# Minibinder mutations against integron cassette protein VCH-CASS1

The target was the integron cassette protein VCH-CASS1 chain domain-containing protein from Methylobacterium, possibly a single domain of it.

Target sequence: MAVLTSDGATLRAFADSVLRAAEETLEEVMPVTLAVIGGVLAEAEPGSVALQDGDGGPPLLWATLAGRRMVFRYNTMTAMIELRDGTAEGYPFRLFGHRSLQMDIVNFFGSLRREGRI

Starting minibinder: SRLKRAFRELAVLLEIVASKAGSREAYNRAAEKKAEVRKIRRRGVVSRERLRRVIEAALDAIFEVAEEEED

All structures and changes in binding described here were computed, and none was measured experimentally.

## Ala6Arg, Val17His, Gly22Leu, Val65Asp

Together, Ala6Arg, Val17His, Gly22Leu and Val65Asp gave a large predicted loss against the starting design, which remained the current lead. In binder helix 1, Ala6 had rested on target Pro31 and Val17 had grazed target Leu41, while the two loop positions made little or no contact. The mutant could not be placed reliably on the target. Arginine may have been too bulky beside Pro31.

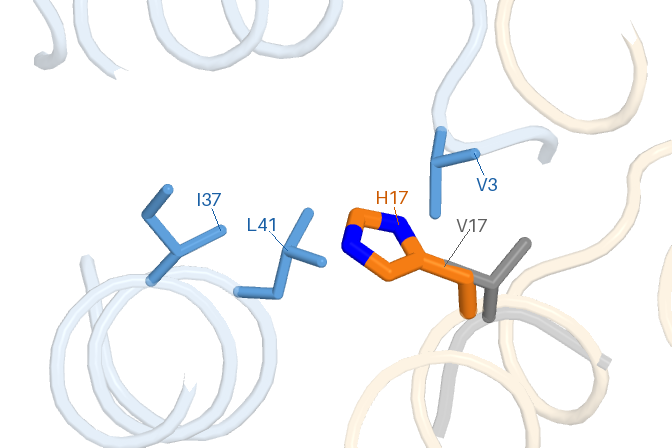
Val17His near target Ile37 and Leu41, overlaid on the earlier pose, with the old side chain gray, the new one orange and target residues blue. Each close-up shows one of several predicted models, with close polar atoms joined by dashes; the description keeps to bonds found in a majority of the models.

## Arg48Glu, Arg52Tyr, Ile55Phe

Arg48Glu, Arg52Tyr and Ile55Phe, all in helix 3, were expected to reduce affinity sharply, and no dependable pose emerged. Binder Arg48 had formed a salt bridge with target Glu27, Arg52 had hydrogen-bonded to the backbone of target Leu19, and Ile55 had packed against target Leu19 and Met30. Charge repulsion at 48 or crowding at 55 could have been responsible.

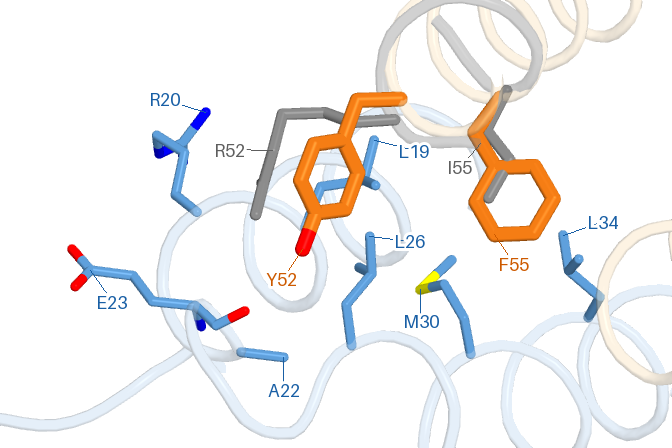
Arg52Tyr and Ile55Phe overlaid on the earlier pose, near target Leu19, Leu26 and Met30.

## Leu13Lys, Ala21Arg, Glu56Asn

With Leu13Lys, Ala21Arg and Glu56Asn, the binder was predicted to bind far worse, and its position became uncertain. Binder Ala21 and Glu56 had only brushed the target, whereas Leu13 in helix 1 had lain against target Ile37. Placing a charge on that hydrophobic surface was the likeliest cost.

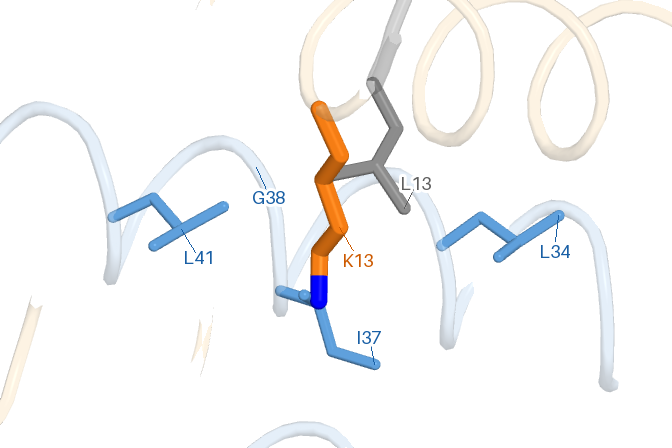
Leu13Lys overlaid on the earlier pose, near target Leu34, Ile37 and Leu41.

## Ala6Ser, Ala11Ile, Leu59Phe

Ala6Ser, Ala11Ile and Leu59Phe produced a predicted gain, and this mutant became the current lead. In helix 3, Leu59 had packed against target Ala15, and the larger phenylalanine also reached target Arg12 and Leu34. Binder Ser6 touched target Pro31 more lightly than alanine had, and position 11 stayed off the interface. The ring's wider nonpolar coverage probably helped, although it was not tested alone.

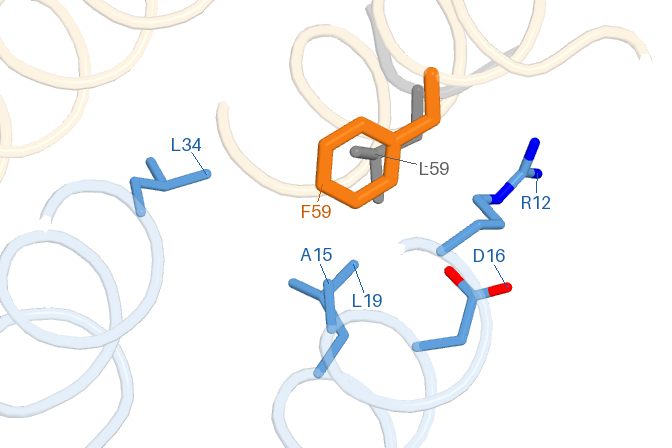
Leu59Phe with target Arg12, Ala15 and Leu34.

## Glu9Gln, Val12Arg

The helix 1 pair Glu9Gln and Val12Arg was predicted to be harmless but no better, and was not kept. Gln9 retained glutamate's packing against target Pro31, Leu34 and Gln102 and added Ala35, but lost the hydrogen bond to Gln102. Binder Arg12 reached target Val106, where valine had only skimmed Gln102. Elsewhere, binder Arg48 lost its salt bridge. These gains and losses may have cancelled out.

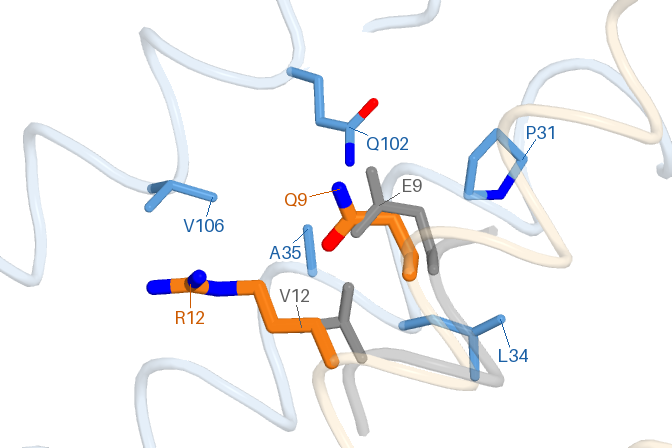
Glu9Gln and Val12Arg with target Pro31, Leu34, Gln102 and Val106.

## Phe59Tyr, Val65Gln

For Phe59Tyr with Val65Gln, the predicted effect was strongly negative, leaving no credible complex. Binder Val65 had made no lasting target contact, which pointed to position 59. Tyrosine adds only a hydroxyl, but the space by target Ala15 and Leu34 may have offered it neither room nor a hydrogen-bond partner.

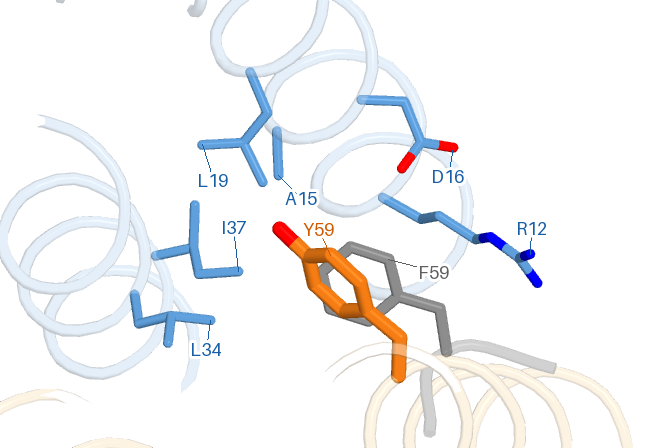
Phe59Tyr with target Arg12, Ala15, Leu34 and Ile37.

## Ile16Glu, Arg48Glu, Phe63Gly

Ile16Glu, Arg48Glu and Phe63Gly brought a large predicted loss and an unresolved binding mode. Binder Ile16 had covered target Gly38, Leu41 and Ala42, a nonpolar patch ill suited to a carboxylate. Glu48 put a negative charge where arginine had paired with target Glu27, and Gly63 removed the loop ring that had rested on target Gly8 and Arg12. Any of these might have sufficed.

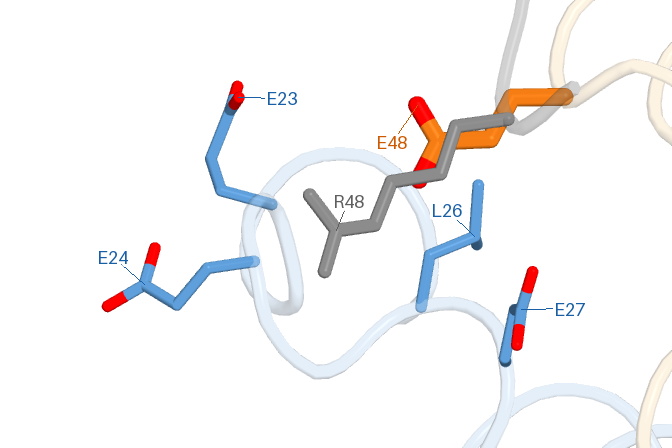
Arg48Glu with target Glu24, Leu26 and Glu27.

## Arg52His, Glu68Thr

Arg52His plus Glu68Thr was predicted to be very harmful. Binder His52 still touched target Leu26 but lacked arginine's hydrogen bonds to the backbone of target Leu19 and Ala22. Binder Leu10 also lost contact with target Leu34, while loop position 68 stayed clear of the target. Histidine probably gave up those bonds without supplying packing in return.

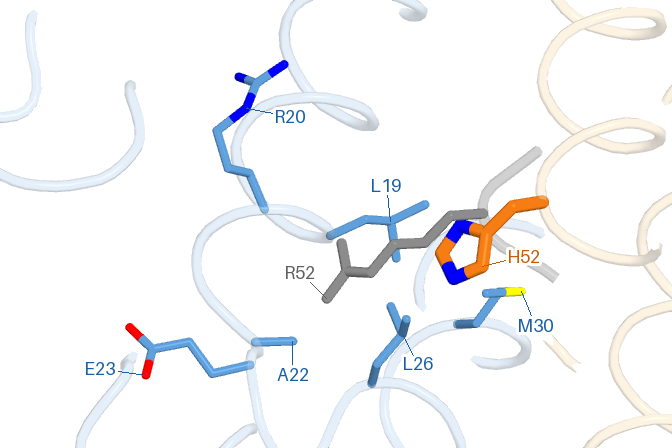
Arg52His with target Leu19, Ala22 and Leu26.

## Glu9Asp, Ala26Gln, Glu56Asp

The mutant carrying Glu9Asp, Ala26Gln and Glu56Asp was predicted to bind much worse and had no well-defined placement. Binder Ala26, in helix 2, had been off the interface, and Glu56 had been marginal. Glu9 had lain along target Pro31 and Leu34 while hydrogen-bonding to Gln102. Aspartate, shorter by a carbon, may have been unable to do both.

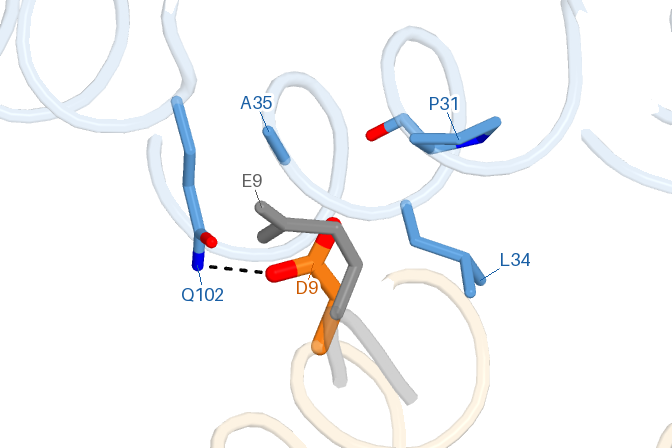
Glu9Asp with target Pro31, Leu34 and Gln102.

## Phe59His, Phe63Trp

Phe59His and Phe63Trp were expected to reduce affinity greatly, and the mutant could not be positioned with confidence. The two phenylalanines had shared target Arg12, with Phe59 also covering Ala15 and Leu34, and Phe63 covering Gly8. Histidine was perhaps too polar for the first site, or tryptophan too large for the second.

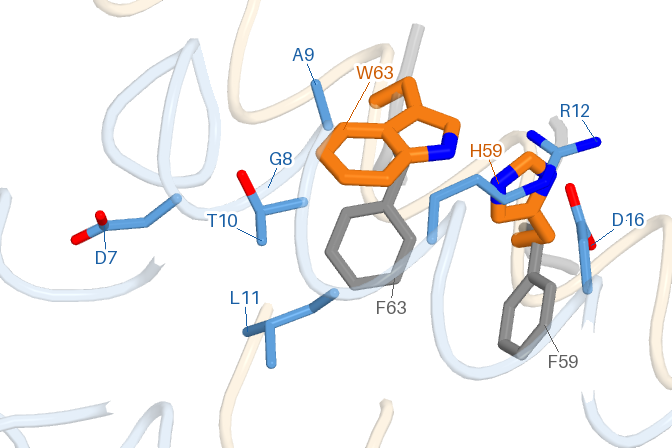
Phe59His and Phe63Trp overlaid on the earlier pose, near target Gly8, Leu11 and Arg12.

## Arg5Ser, Lys20Trp, Ala21Phe, Gly22Leu

A large predicted loss followed Arg5Ser, Lys20Trp, Ala21Phe and Gly22Leu, with no trustworthy pose. Binder Arg5 had packed on target Pro31 and bonded to the backbone of target His98 and Ser100, while Lys20 had lain over target Leu41 and Ala42. Binder Ala21 and Gly22 had no persistent contacts. Serine's short reach may have mattered, or the bulky new residues may have distorted the turn after helix 1.

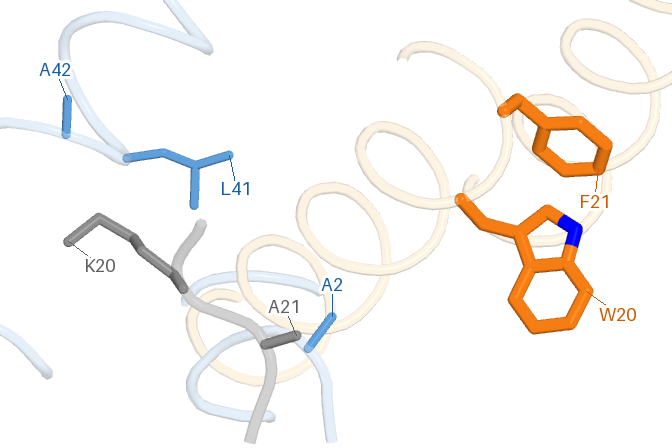
Lys20Trp and Ala21Phe overlaid on the earlier pose, near target Ala2, Leu41 and Ala42.

## Ala21Leu, Arg48Leu, Ile55Val, Phe63Arg

The predicted effect of Ala21Leu, Arg48Leu, Ile55Val and Phe63Arg was heavily negative. Binder Leu48 kept packing against target Leu26 and Glu27 but lost the salt bridge and the hydrogen bond to target Glu24's backbone. The smaller Val55 held target Met30 but not Leu19, and Arg63 left target Gly8 and Arg12, merely brushing Thr5. A new contact between binder Leu21 and target Leu4 apparently could not compensate.

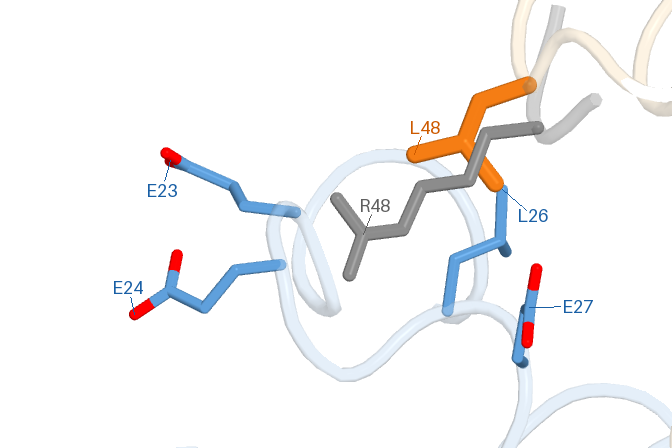
Arg48Leu with target Glu24, Leu26 and Glu27.

## Leu3Asn, Arg48His, Leu51Phe

Leu3Asn, Arg48His and Leu51Phe were predicted to be harmful. Binder Asn3 largely withdrew from target Glu27, and His48 kept only target Leu26, giving up arginine's contacts with Glu24 and Glu27. Binder Phe51 added target Met30 to leucine's contact with Leu26. Weaker coverage around Glu27 seemed to outweigh that extra packing.

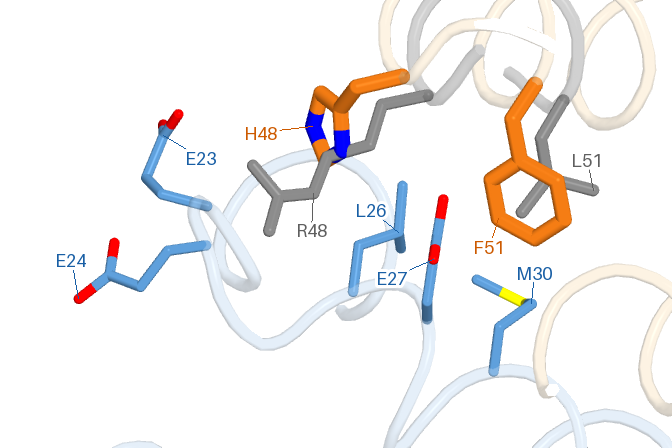
Arg48His and Leu51Phe with target Leu26, Glu27 and Met30.

## Arg5Gln, Arg8Gln

Arg5Gln and Arg8Gln left predicted affinity about the same and were not adopted. Binder Gln5 stayed on target Pro31 without arginine's hydrogen bonds to the His98 and Ser100 backbone, and Gln8 lost the bond to target Gln102. These helix 1 bonds appeared dispensable, or were offset by new packing against target Met30 and Leu34.

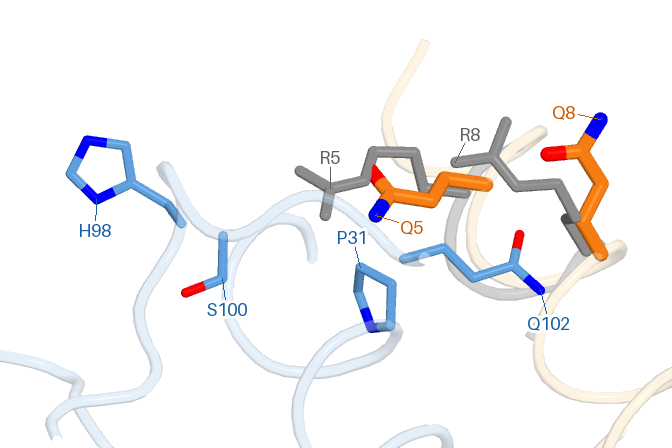
Arg5Gln and Arg8Gln with target Pro31, His98, Ser100 and Gln102.

## Val12Arg, Glu49Asp, Arg52Tyr, Glu56Gln

Val12Arg, Glu49Asp, Arg52Tyr and Glu56Gln were expected to enhance affinity, and all were carried into the current lead. Binder Tyr52 traded arginine's backbone hydrogen bonds for packing against target Leu19 and kept Leu26, whereas histidine had touched only Leu26. Gln56 hydrogen-bonded to target Arg12 and Asp16, where glutamate had made only glancing contacts. An amide can both accept and donate hydrogen bonds, which suits such oppositely charged neighbors.

Binder Arg12 again reached target Val106, and position 49 remained off the interface. The gain could not be assigned to one mutation, and it came despite binder Arg48 losing its salt bridge. It also suggested that Tyr52 alone had not caused the earlier loss alongside Arg48Glu and Ile55Phe.

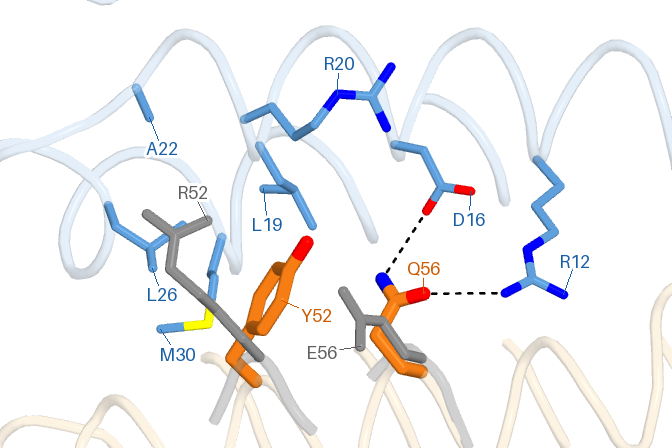
Arg52Tyr and Glu56Gln with target Arg12, Asp16, Leu19 and Leu26.

## Arg2Pro, Arg5Gln

Arg2Pro with Arg5Gln was predicted to be helpful, and the mutant took over as the current lead. Binder Pro2 packed against target Glu27 and Glu28, where arginine had by then touched only Glu27. Gln5 kept target Pro31 but dropped the bond to the His98 backbone. Proline fits well at the start of a helix and may have steadied helix 1. Arg5Gln had earlier been part of a neutral pair, hinting that proline contributed more.

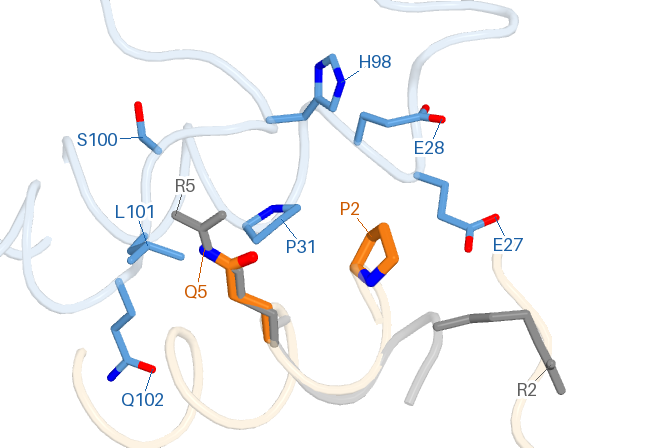
Arg2Pro and Arg5Gln with target Glu27, Glu28, Pro31 and His98.

## Leu3Ile, Glu9Lys, Ile55Leu

With Leu3Ile, Glu9Lys and Ile55Leu, the design was predicted to bind far worse. Binder Ile3 only grazed target Glu27, Lys9 kept its packing along target Pro31, Leu34 and Ala35 but lost Gln102 entirely, and Leu10 left target Leu34. Leu55 added target Leu19 to isoleucine's contacts. Since Gln9 had tolerated losing the hydrogen bond, lysine's charge or the lost packing seemed likelier causes, though these small shifts did not fully explain the drop.

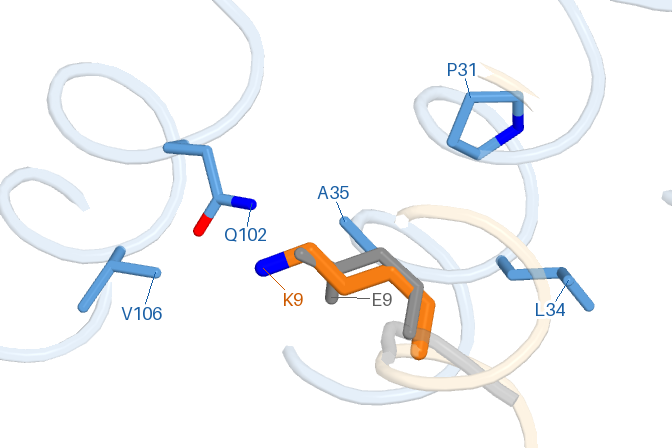
Glu9Lys with target Pro31, Leu34, Ala35 and Gln102.

## Leu10Tyr, Phe59Trp, Phe63Lys

Leu10Tyr, Phe59Trp and Phe63Lys caused a large predicted loss, and no convincing complex formed. Binder Leu10 and Phe59 had both packed against target Leu34, with Phe59 also reaching Ile37, so larger rings may have overfilled that region. Lys63 replaced the ring over target Gly8 and Arg12 with a charge that the arginine could repel.

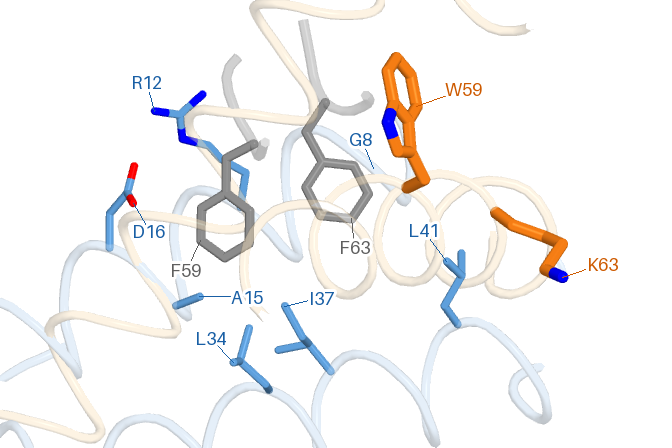
Phe59Trp and Phe63Lys overlaid on the earlier pose, near target Gly8, Arg12, Leu34 and Ile37.

## The final design

The best design overall carried Arg2Pro, Arg5Gln, Ala6Ser, Ala11Ile, Val12Arg, Glu49Asp, Arg52Tyr, Glu56Gln and Leu59Phe. It was predicted to bind far better than the starting minibinder, with a confidently modelled interface.

Final sequence: SPLKQSFRELIRLLEIVASKAGSREAYNRAAEKKAEVRKIRRRGVVSRDRLYRVIQAAFDAIFEVAEEEED

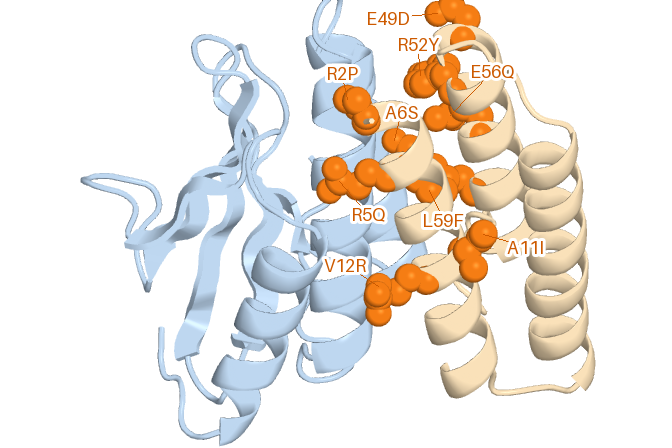
The final complex, with the target pale blue, the binder pale orange and side chains that differ from the start as orange spheres.

## What the predictions favor

The predictions favored close-fitting nonpolar side chains on the target's helices. Binder Leu10, Leu13 and Ile16 covered the stretch from target Leu34 to Ala42, while Leu51, Tyr52 and Ile55 covered target Leu19, Leu26, Met30 and Leu34. Phenylalanine was preferred at binder position 59, between target Arg12, Ala15, Leu34 and Ile37, and at 63, over target Gly8 and Arg12.

Polar residues were favored around this core: glutamate or glutamine at binder position 9 near target Gln102, Gln56 between target Arg12 and Asp16, and Asp60 paired with target Arg12. Near target Glu27, the predictions preferred binder Pro2, Leu3 and Arg48, although the salt bridge itself was dispensable.

Mutations to avoid included charges at binder positions 13 and 16, aspartate or lysine at 9, histidine at 52, and the tested replacements of Arg48, Phe59 and Phe63. Each appeared only in mutants with a predicted loss, but always alongside other mutations, so its individual effect remained an inference.